# Designing a nanobody against a DUF4298 domain protein

The target is a DUF4298 domain-containing protein from Alcaligenaceae, and the sequence shown may be one domain of it.

Target sequence: MDDRIKNIQKHEATLDKGQELVERLGALLAEWERYHPDFKALMTYYGSEQWHEDVQACDEGAFSDIQRGVLSEDGVFDLYGEQRGLNLKMIRTAVDYLEG

The binder is a nanobody (VHH).

Starting binder sequence: QVQLVESGGGSVQAGGSLRLSCVASGDISSFYAMGWFRQAPGKEREGVAALIVEDGFTYYADSVKGRFTVSLDNAKNTVYLQMNSLKPEDTALYYCAALDDTGPGLTRAGTYDYWGQGTQVTVSA

Backbone model:
Amino acid sequence: MDDRIKNIQKHEATLDKGQELVERLGALLAEWERYHPDFKALMTYYGSEQWHEDVQACDEGAFSDIQRGVLSEDGVFDLYGEQRGLNLKMIRTAVDYLEG
Amino acid sequence: QVQLVESGGGSVQAGGSLRLSCVASGDISSFYAMGWFRQAPGKEREGVAALIVEDGFTYYADSVKGRFTVSLDNAKNTVYLQMNSLKPEDTALYYCAALDDTGPGLTRAGTYDYWGQGTQVTVSA
């Protein structure tokens, strides 16, 4: 009796967590899809002729009144690499789920 | 298990060039990213250059951009750092590092899984 109740409670908790994860992931994926065109525009700008001109101007003292992290390589490199790596992990996770 | 071995360090005059090599014991194509880091005496280890192994997308620290080039030779299982126009402030112990899978801050030393022993670069005025 007590073991049956604990087993039901364990599976109910598993169900509840799964429902929460699916809802949060679905919402984040939708937001990420809406973001993707902006990322494409960022990557077109990064390393372009205009970007190099802006970096040079920044080195000469321009743009001091604004945030300009996009004019250094570290932030863009981190975003690119982390986003790419996360997508590869999602592919692997999906394959594992469907083959399991 | 994974071993990274740096070589190519040495002493040069300012304005000179050196090429560092890092040979991996495992298949380099299995890593997500590889990078070069350096540490001068009394300073923290800092990122110098890095690349995403599969697509070759690269990063250079502002202090070395235009002077250093990172590259990969899959056939030799080796990553290189070509250092041109060397300055005294480039003097440091240079480390090769590799990352198995993505993590937060691919320019940060703390993210990398495997490290070499380092090779000394000394640039005299």
């Amino acid at each position: 009796m007590d073991d049956r109740i604990k087993n039901i409670q364990k599976h109910e908790a598993t169900l509840d967590k799964g429902q929460e994860l699916v809802e949060r992931l679905g919402a984040l994926l939708a937001e990420w899809e809406r973001y993707h065109p902006d990322f494409k525009a960022l990557m077109t700008y990064y390393g372009s002729e205009q970007w190099h001109e802006d970096v040079q101007a920044c080195d000469e003292g321009a743009f001091s009144d604004i945030q300009r992290g996009v004019l250094s390589e570290d932030g863009v490199f981190d975003l690119y690499g982390e986003q790419r790596g996360l997508n590869l992990k999602m592919i692997r996770t999906a394959v594992d789920y469907l083959e399991g | 298990q994974v071993q990274l071995v740096e070589s190519g360090g040495g002493s040069v005059q300012a304005g000179g060039s050196l090429r560092l090599s890092c040979v991996a014991s495992g298949d380099i194509s299995s890593f997500y990213a590889m990078g070069w880091f350096r540490q001068a005496p009394g300073k923290e280890r800092e990122g110098v250059a890095a690349l995403i192994v599969e697509d070759g997308f690269t990063y250079y620290a502002d202090s070395v951009k235009g002077r250093f080039t990172v590259s990969l030779d899959n056939a030799k299982n080796t990553v290189y750092l070509q250092m041109n126009s060397l300055k005294p402030e480039d003097t440091a112990l240079y480390y090769c590092a590799a990352l198995d899978d993505t993590g937060p801050g691919l320019t940060r030393a703390g993210t990398y899984d495997y490290w070499g022993q380092g090779t000394q670069v000394t640039v005299s005025a």

Residues are numbered sequentially along each chain. Structures and outcomes alike are computed, not measured: each effect on binding is a prediction drawn from modelled complexes.

The site is mostly helical. Phe77, Tyr80 and Leu88 of the target offer greasy surface, Gly81 and Gly85 leave room beside them, and charge surrounds the patch: Glu73, Asp74, Asp78 and Glu82 are acidic, Arg84 and Arg92 basic. In the starting model, the binder's Ile52, Phe57, Tyr59 and Leu106 pack on Phe77, its Glu54 and Asp55 pair with Arg84, and its Tyr32 lies against the two glycines. Each design below is compared with the working design, the best so far.

## Design 1: valine in place of Thr102

Thr102, in CDR3, packs on the target's Gly85. The edit trades its hydroxyl for a methyl group, leaving the size similar.

Valine at 102, binder against the target: a predicted regression from the working design, which stays unchanged. The model gives no reliable placement for the new side chain, so the contacts do not explain the result.

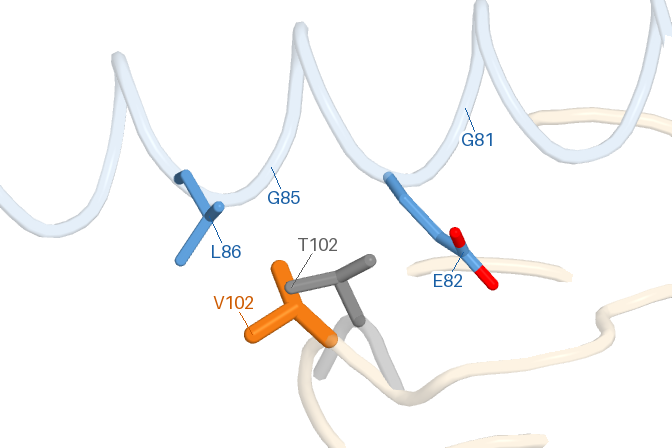
Valine (orange) in place of Thr102 (gray), with the target's Gly81, Glu82, Gly85 and Leu86 in blue. In every panel, a dashed line is a polar contact in that particular model; a bond that most other predictions lack is treated as absent in the text.

## Design 2: valine in place of Thr102, serine in place of Thr107

The valine returns with a second CDR3 edit. Thr107 packs on the target's Asp74 and Phe77 and hydrogen-bonds to Asp78 through both backbone and side chain.

With the two edits together, the binder is predicted to bind the target more tightly, and both are kept. Ser107 retains both hydrogen bonds to Asp78 but gives up Phe77, while Val102 packs on Gly85, Leu88 and Lys89. Elsewhere, the binder's Arg108 gains a salt bridge with Asp78, and Tyr32 loses its packing on the glycines. Since valine alone did worse, the gain seems to depend on Ser107, though serine alone is untested.

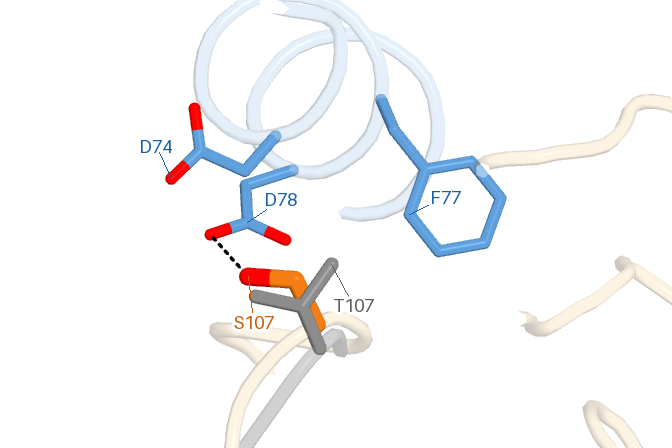
Serine in place of Thr107, with the target's Asp74, Phe77 and Asp78.

## Design 3: aspartate in place of Glu54

Glu54, in CDR2, packs on the target's Arg84 and forms a salt bridge with it. Aspartate carries the same charge on a shorter side chain.

Should the binder carry this edit, its affinity for the target is expected to rise; Asp54 joins the working design. The salt bridge survives without the packing. Tyr32 regains its packing on Gly81 and Gly85, and Asp55 again packs on Arg84, while Ile52 loses Tyr80 and Arg84. Perhaps the shorter acid keeps the useful charge while leaving its neighbors better placed.

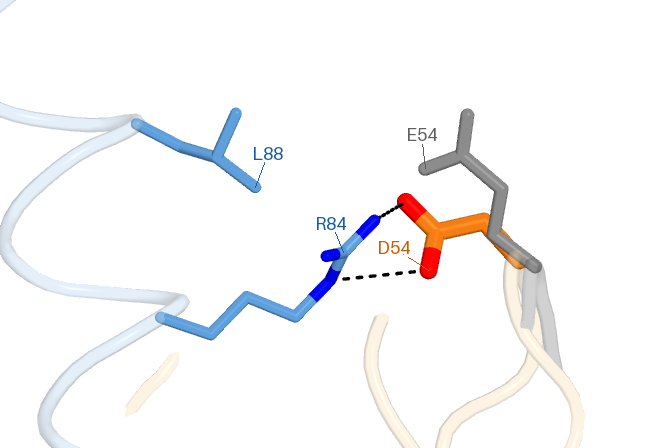
Aspartate in place of Glu54, with the target's Arg84 and Leu88.

## Design 4: isoleucine in place of Ser107

Ser107 packs on the target's Asp74 and holds Asp78 by backbone and side-chain hydrogen bonds. Isoleucine is larger and wholly hydrophobic.

Assuming the binder acquires this edit, the complex is predicted to be far less stable, and Ser107 stays. No trustworthy position emerges for the isoleucine. A likely reason is that its side chain cannot hydrogen-bond to Asp78.

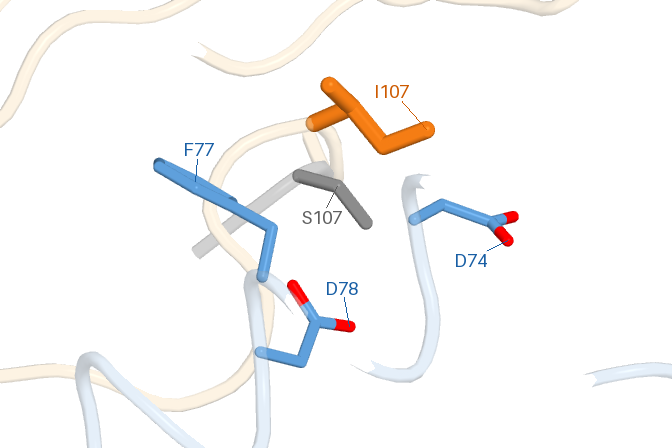
Isoleucine in place of Ser107, laid onto the earlier design's pose, with the target's Asp74, Phe77 and Asp78.

## Design 5: glutamine in place of Thr58, valine in place of Leu106

Thr58, in CDR2, makes only slight contact with the target's Glu73 and Phe77. Leu106, in CDR3, does more: it packs on Phe77, Gly81 and Glu82, and its backbone hydrogen-bonds to Asp78.

Glutamine at 58 with valine at 106, binder against the target: a large predicted regression from the working design, so neither edit is kept. Neither new side chain is placed with confidence. Valine's smaller size may leave Phe77 less well covered, but the pair cannot be separated.

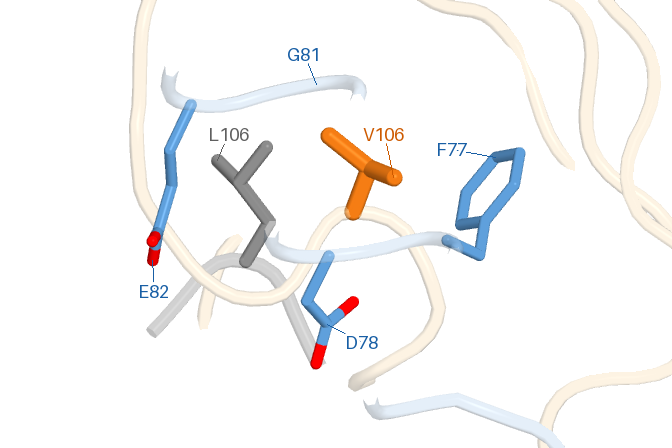
Valine in place of Leu106, with the target's Phe77, Asp78, Gly81 and Glu82.

## Design 6: glutamate in place of Asp54, histidine in place of Gly105

The first edit restores the original Glu54. The second falls on Gly105, in CDR3, whose backbone hydrogen-bonds to the target's Glu82.

With both edits, the binder is predicted to bind the target much less tightly, and the working design stands. Glu54 packs on Arg84 and keeps the salt bridge, but His105 loses the backbone bond and only grazes Asp78 and Glu82. Tyr32 also loses its packing on the glycines. Going from Glu54 to Asp54 alone brought a smaller shift, so histidine's bulk probably contributes to this drop.

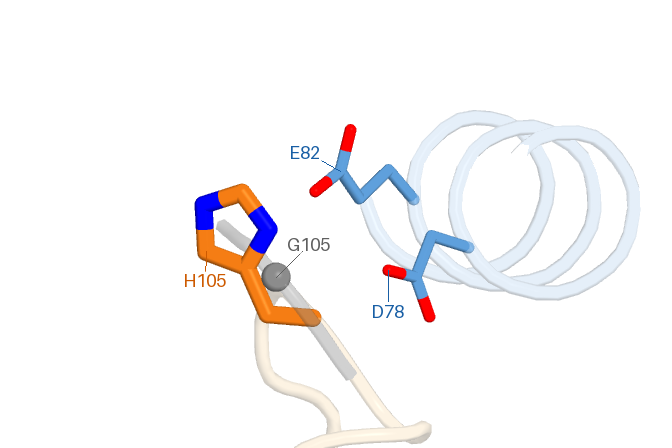
Histidine in place of Gly105, with the target's Asp78 and Glu82.

## Design 7: glutamate in place of Leu106, asparagine in place of Ser107

These neighbors anchor CDR3. Leu106 covers the target's Phe77, Gly81 and Glu82, Ser107 packs on Asp74, and both hydrogen-bond to Asp78.

Should the binder carry this pair, its affinity for the target is predicted to fall sharply; both original residues remain. The model settles on no clear pose for either replacement. Glutamate puts a negative charge where the target already has Asp78 and Glu82, a plausible source of repulsion, though asparagine's share is unknown.

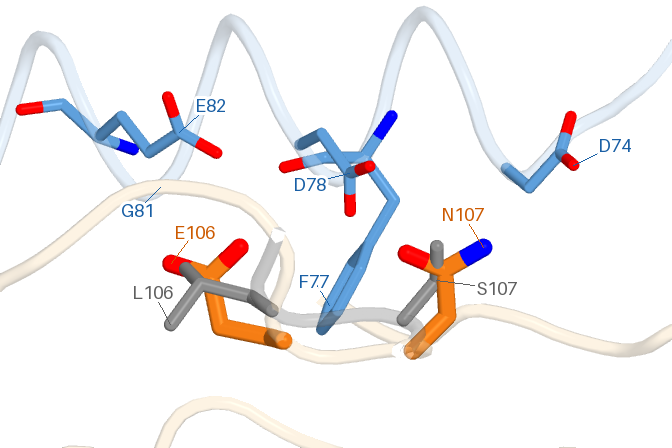
Glutamate in place of Leu106 and asparagine in place of Ser107, laid onto the earlier design's pose, with the target's Asp74, Phe77, Asp78, Gly81 and Glu82.

## Design 8: tryptophan in place of Tyr59, lysine in place of Arg108

Tyr59, in CDR2, packs on the target's Glu73, Asp74 and Phe77. Arg108, in CDR3, has no steady contact with the target in the working design.

Assuming the binder acquires both edits, the complex is expected to be much less stable, and they are set aside. Neither new residue has a dependable pose. Tryptophan may be too large for the space tyrosine fills, but no design here tests it alone.

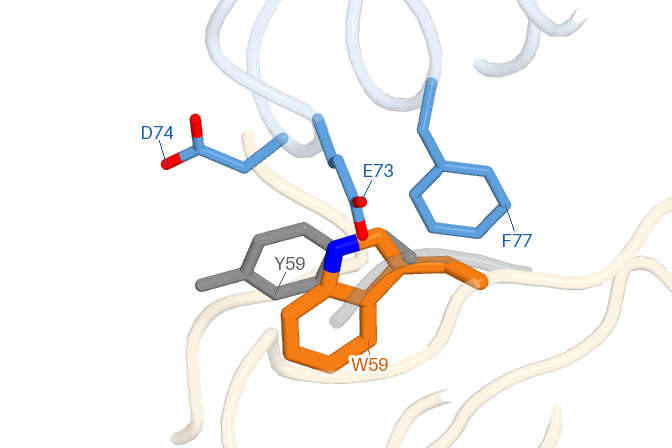
Tryptophan in place of Tyr59, with the target's Glu73, Asp74 and Phe77.

## Design 9: phenylalanine in place of Tyr32, leucine in place of Ile52

Tyr32, in CDR1, packs on the target's Gly81 and Gly85 and hydrogen-bonds to their backbone through its side chain. Ile52, in CDR2, packs on Phe77 and Gly81.

Phenylalanine at 32 with leucine at 52, binder against the target: a predicted improvement on the working design, which now takes in both. Phe32 keeps the packing but not the hydrogen bonds. Leu52 adds Tyr80 to its contacts, and Asp54 now packs on Arg84. The added hydrophobic contact may outweigh the lost hydrogen bonds, though the edits' shares are not known.

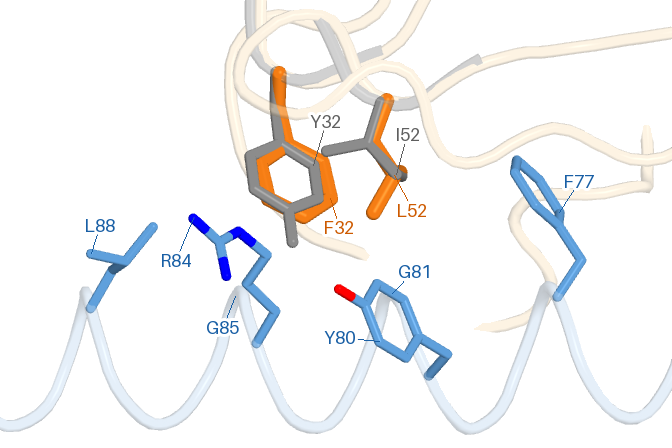
Phenylalanine in place of Tyr32 and leucine in place of Ile52, with the target's Phe77, Tyr80, Gly81, Arg84, Gly85 and Leu88.

## Design 10: threonine in place of Gly103, glycine in place of Ser107

Gly103, in CDR3, lightly touches the target's Glu82. Ser107 still packs on Asp74 and makes its two kinds of hydrogen bond to Asp78.

With these edits, the binder is predicted to bind the target far less tightly, and the working design is unchanged. The new residues cannot be placed reliably. Glycine has no side chain to hydrogen-bond with Asp78, which may account for part of the loss; threonine's effect is not isolated.

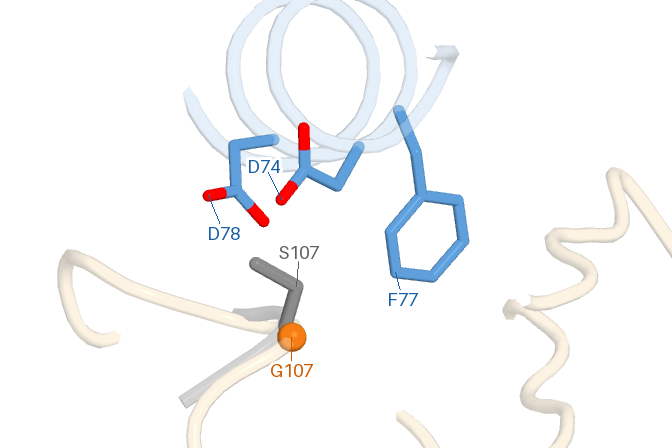
Glycine in place of Ser107, with the target's Asp74, Phe77 and Asp78.

## Design 11: alanine in place of Phe32

Phe32 packs its ring on the target's Gly81 and Gly85. Alanine keeps only a methyl group.

Should the binder carry this edit, its affinity for the target is predicted to fall steeply, so Phe32 stays. The alanine has no confident placement. As the only edit made, it suggests that the aromatic ring matters here, probably for the surface it covers.

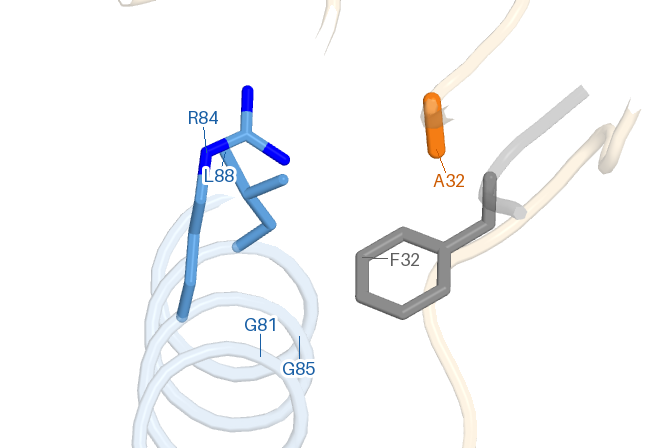
Alanine in place of Phe32, with the target's Gly81, Arg84, Gly85 and Leu88.

## Design 12: leucine in place of Pro104

Pro104, in CDR3, makes only passing contact with the target's Glu82. Leucine is more flexible and reaches farther.

Assuming the binder acquires this edit, the complex is predicted to be less stable, and proline is retained. Leu104 does pack on Glu82, but Val102 and Leu106 lose their packing there, and Asp54 loses its packing on Arg84. One new contact between a greasy side chain and an acid seems a poor exchange for three others.

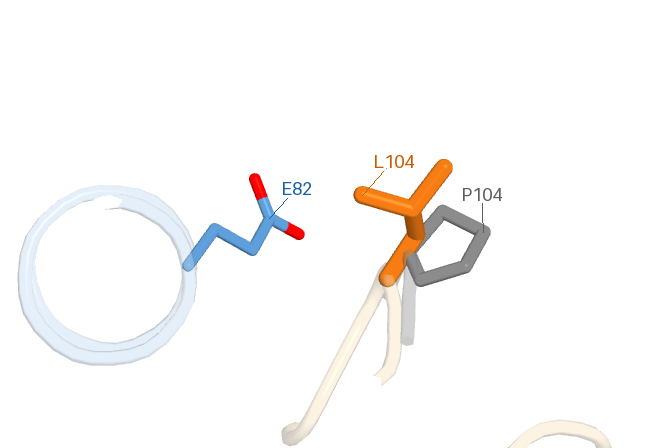
Leucine in place of Pro104, with the target's Glu82.

## Design 13: proline in place of Val102, threonine in place of Gly105

Val102 packs on the target's Glu82 and Gly85, and the backbone of Gly105 hydrogen-bonds to Glu82.

Proline at 102 with threonine at 105, binder against the target: a large predicted regression from the working design, which keeps valine and glycine. Both replacements lack a clear pose. Proline's rigidity or threonine's added bulk could disturb the loop, and the result does not say which.

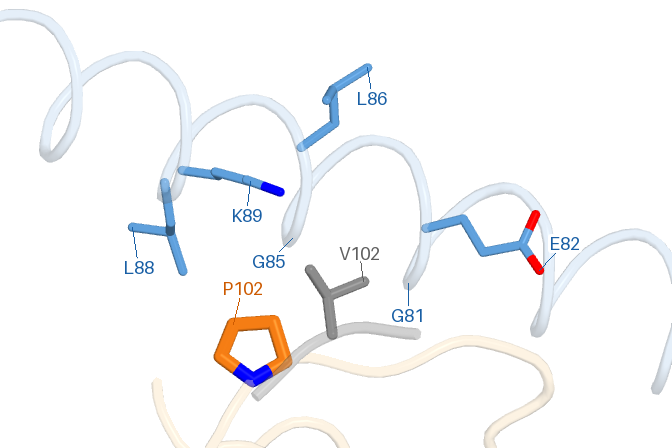
Proline in place of Val102, with the target's Gly81, Glu82, Gly85, Leu86, Leu88 and Lys89.

## Design 14: methionine in place of Tyr59

Tyr59 packs on the target's Glu73, Asp74 and Phe77. Methionine is also sizeable and hydrophobic, but has no ring.

With methionine, the binder is predicted to bind the target about as tightly as before; with no gain, Tyr59 stays. Met59 packs on the same three residues, which suggests that covering this surface matters more than aromaticity.

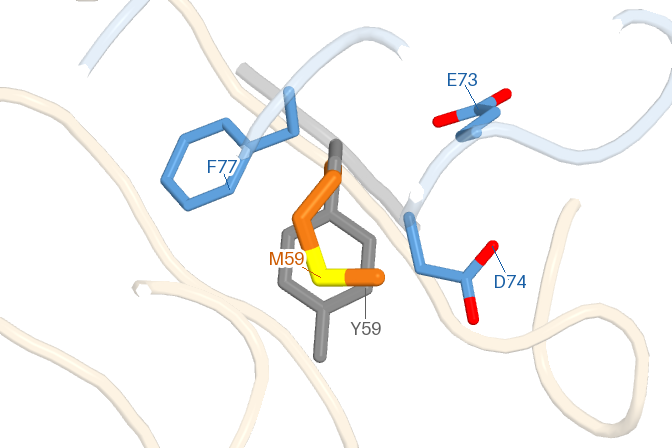
Methionine in place of Tyr59, with the target's Glu73, Asp74 and Phe77.

## Design 15: tryptophan in place of Phe32, isoleucine in place of Leu52

Phe32 packs on the target's Gly81 and Gly85. Leu52 packs on Phe77, Tyr80 and Gly81, and this edit returns it to the starting isoleucine.

Should the binder carry both, its affinity for the target is expected to fall by a large margin, so both are dropped. Neither side chain is confidently positioned. Ile52 served in earlier working designs, so tryptophan's extra size is the likelier problem, though the pair leaves this open.

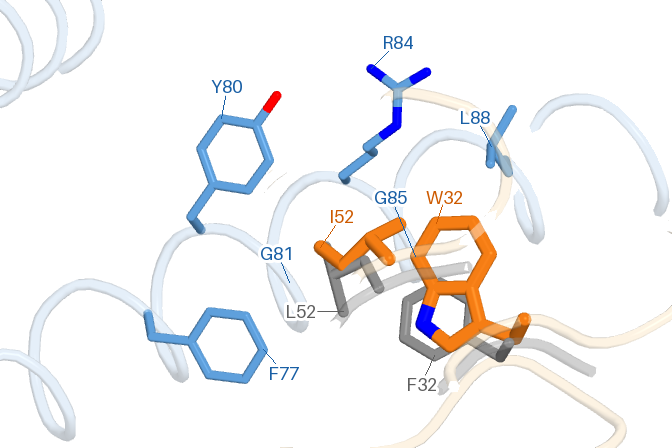
Tryptophan in place of Phe32 and isoleucine in place of Leu52, with the target's Phe77, Tyr80, Gly81, Arg84, Gly85 and Leu88.

## Design 16: leucine in place of Ala50, glutamine in place of Thr58

Ala50, in CDR2, packs on the target's Phe77. Thr58 lightly touches Tyr46, Glu73 and Phe77.

Assuming the binder acquires these edits, the complex is predicted to be less stable, and the working design is left alone. Leu50 still packs on Phe77, and Gln58 keeps slight contact with Glu73 and Phe77. The hydrogen bond from the binder's Asp62 to Ser72 disappears. Leucine's bulk may shift the loop, but the contacts do not settle the cause.

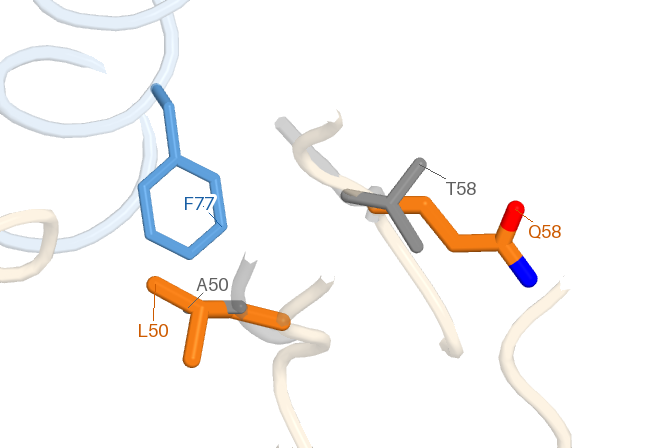
Leucine in place of Ala50 and glutamine in place of Thr58, with the target's Phe77.

## Design 17: phenylalanine in place of Leu52, tyrosine in place of Phe57

Leu52 packs on the target's Phe77, Tyr80 and Gly81. Phe57, also in CDR2, packs on Met43, Tyr46, Phe77 and Tyr80.

Phenylalanine at 52 with tyrosine at 57, binder against the target: a large predicted regression from the working design, and neither edit is carried forward. No dependable pose is found for the new pair. A bulkier ring at 52 and an added polar hydroxyl at 57 are both possible causes.

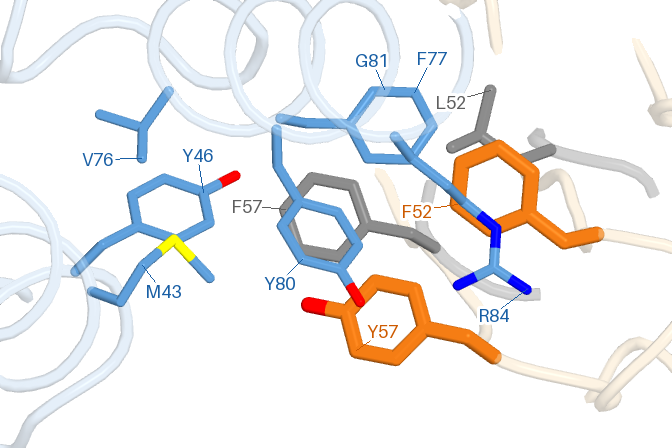
Phenylalanine in place of Leu52 and tyrosine in place of Phe57, with the target's Met43, Tyr46, Val76, Phe77, Tyr80, Gly81 and Arg84.

## The final design

The best design overall is Design 9, with Phe32, Leu52, Asp54, Val102 and Ser107. It is predicted to bind far better than the starting binder, and its modelled interface carries moderate confidence.

Final binder sequence: QVQLVESGGGSVQAGGSLRLSCVASGDISSFFAMGWFRQAPGKEREGVAALLVDDGFTYYADSVKGRFTVSLDNAKNTVYLQMNSLKPEDTALYYCAALDDVGPGLSRAGTYDYWGQGTQVTVSA

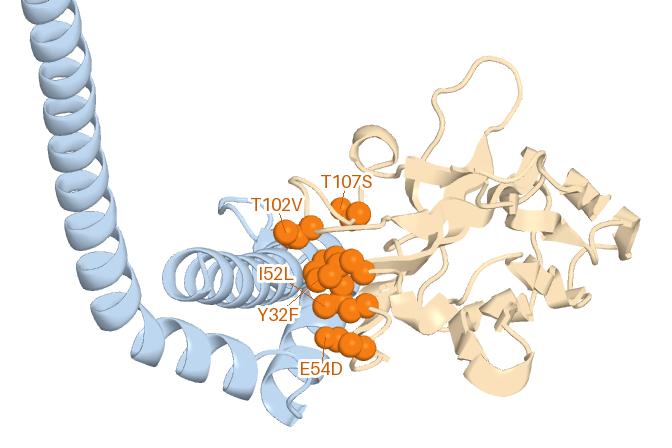
The whole final complex, target pale blue and binder pale orange, with side chains that differ from the start as orange spheres.

## What this target wants from a binder

The predictions favor a hydrophobic center set among well-placed polar contacts. Around the target's Phe77 and Tyr80, they favor leucine at 52, phenylalanine at 57 and leucine at 106; the replacements tried at 57 and 106 fared much worse, but always in pairs. Position 59 accepts tyrosine or methionine equally, while tryptophan failed alongside another edit.

Against Gly81 and Gly85, position 32 wants an aromatic ring of moderate size. Tyrosine and phenylalanine both serve, alanine alone is strongly disfavored, and tryptophan is doubtful.

Facing Arg84, an acid at 54 suits the opposite charge, with aspartate preferred to glutamate; Asp55 also pairs with this arginine. Facing Asp78, a small hydroxyl side chain at 107 looks best. Isoleucine alone costs a great deal there, and glycine and asparagine did poorly in pairs.

In the rest of CDR3, the predictions favor keeping Gly105 and Pro104, and valine at 102 when Ser107 accompanies it. What they advise against is bulk at tight positions, negative charge near the target's acids, and the loss of side chains that cover Phe77 or the glycines.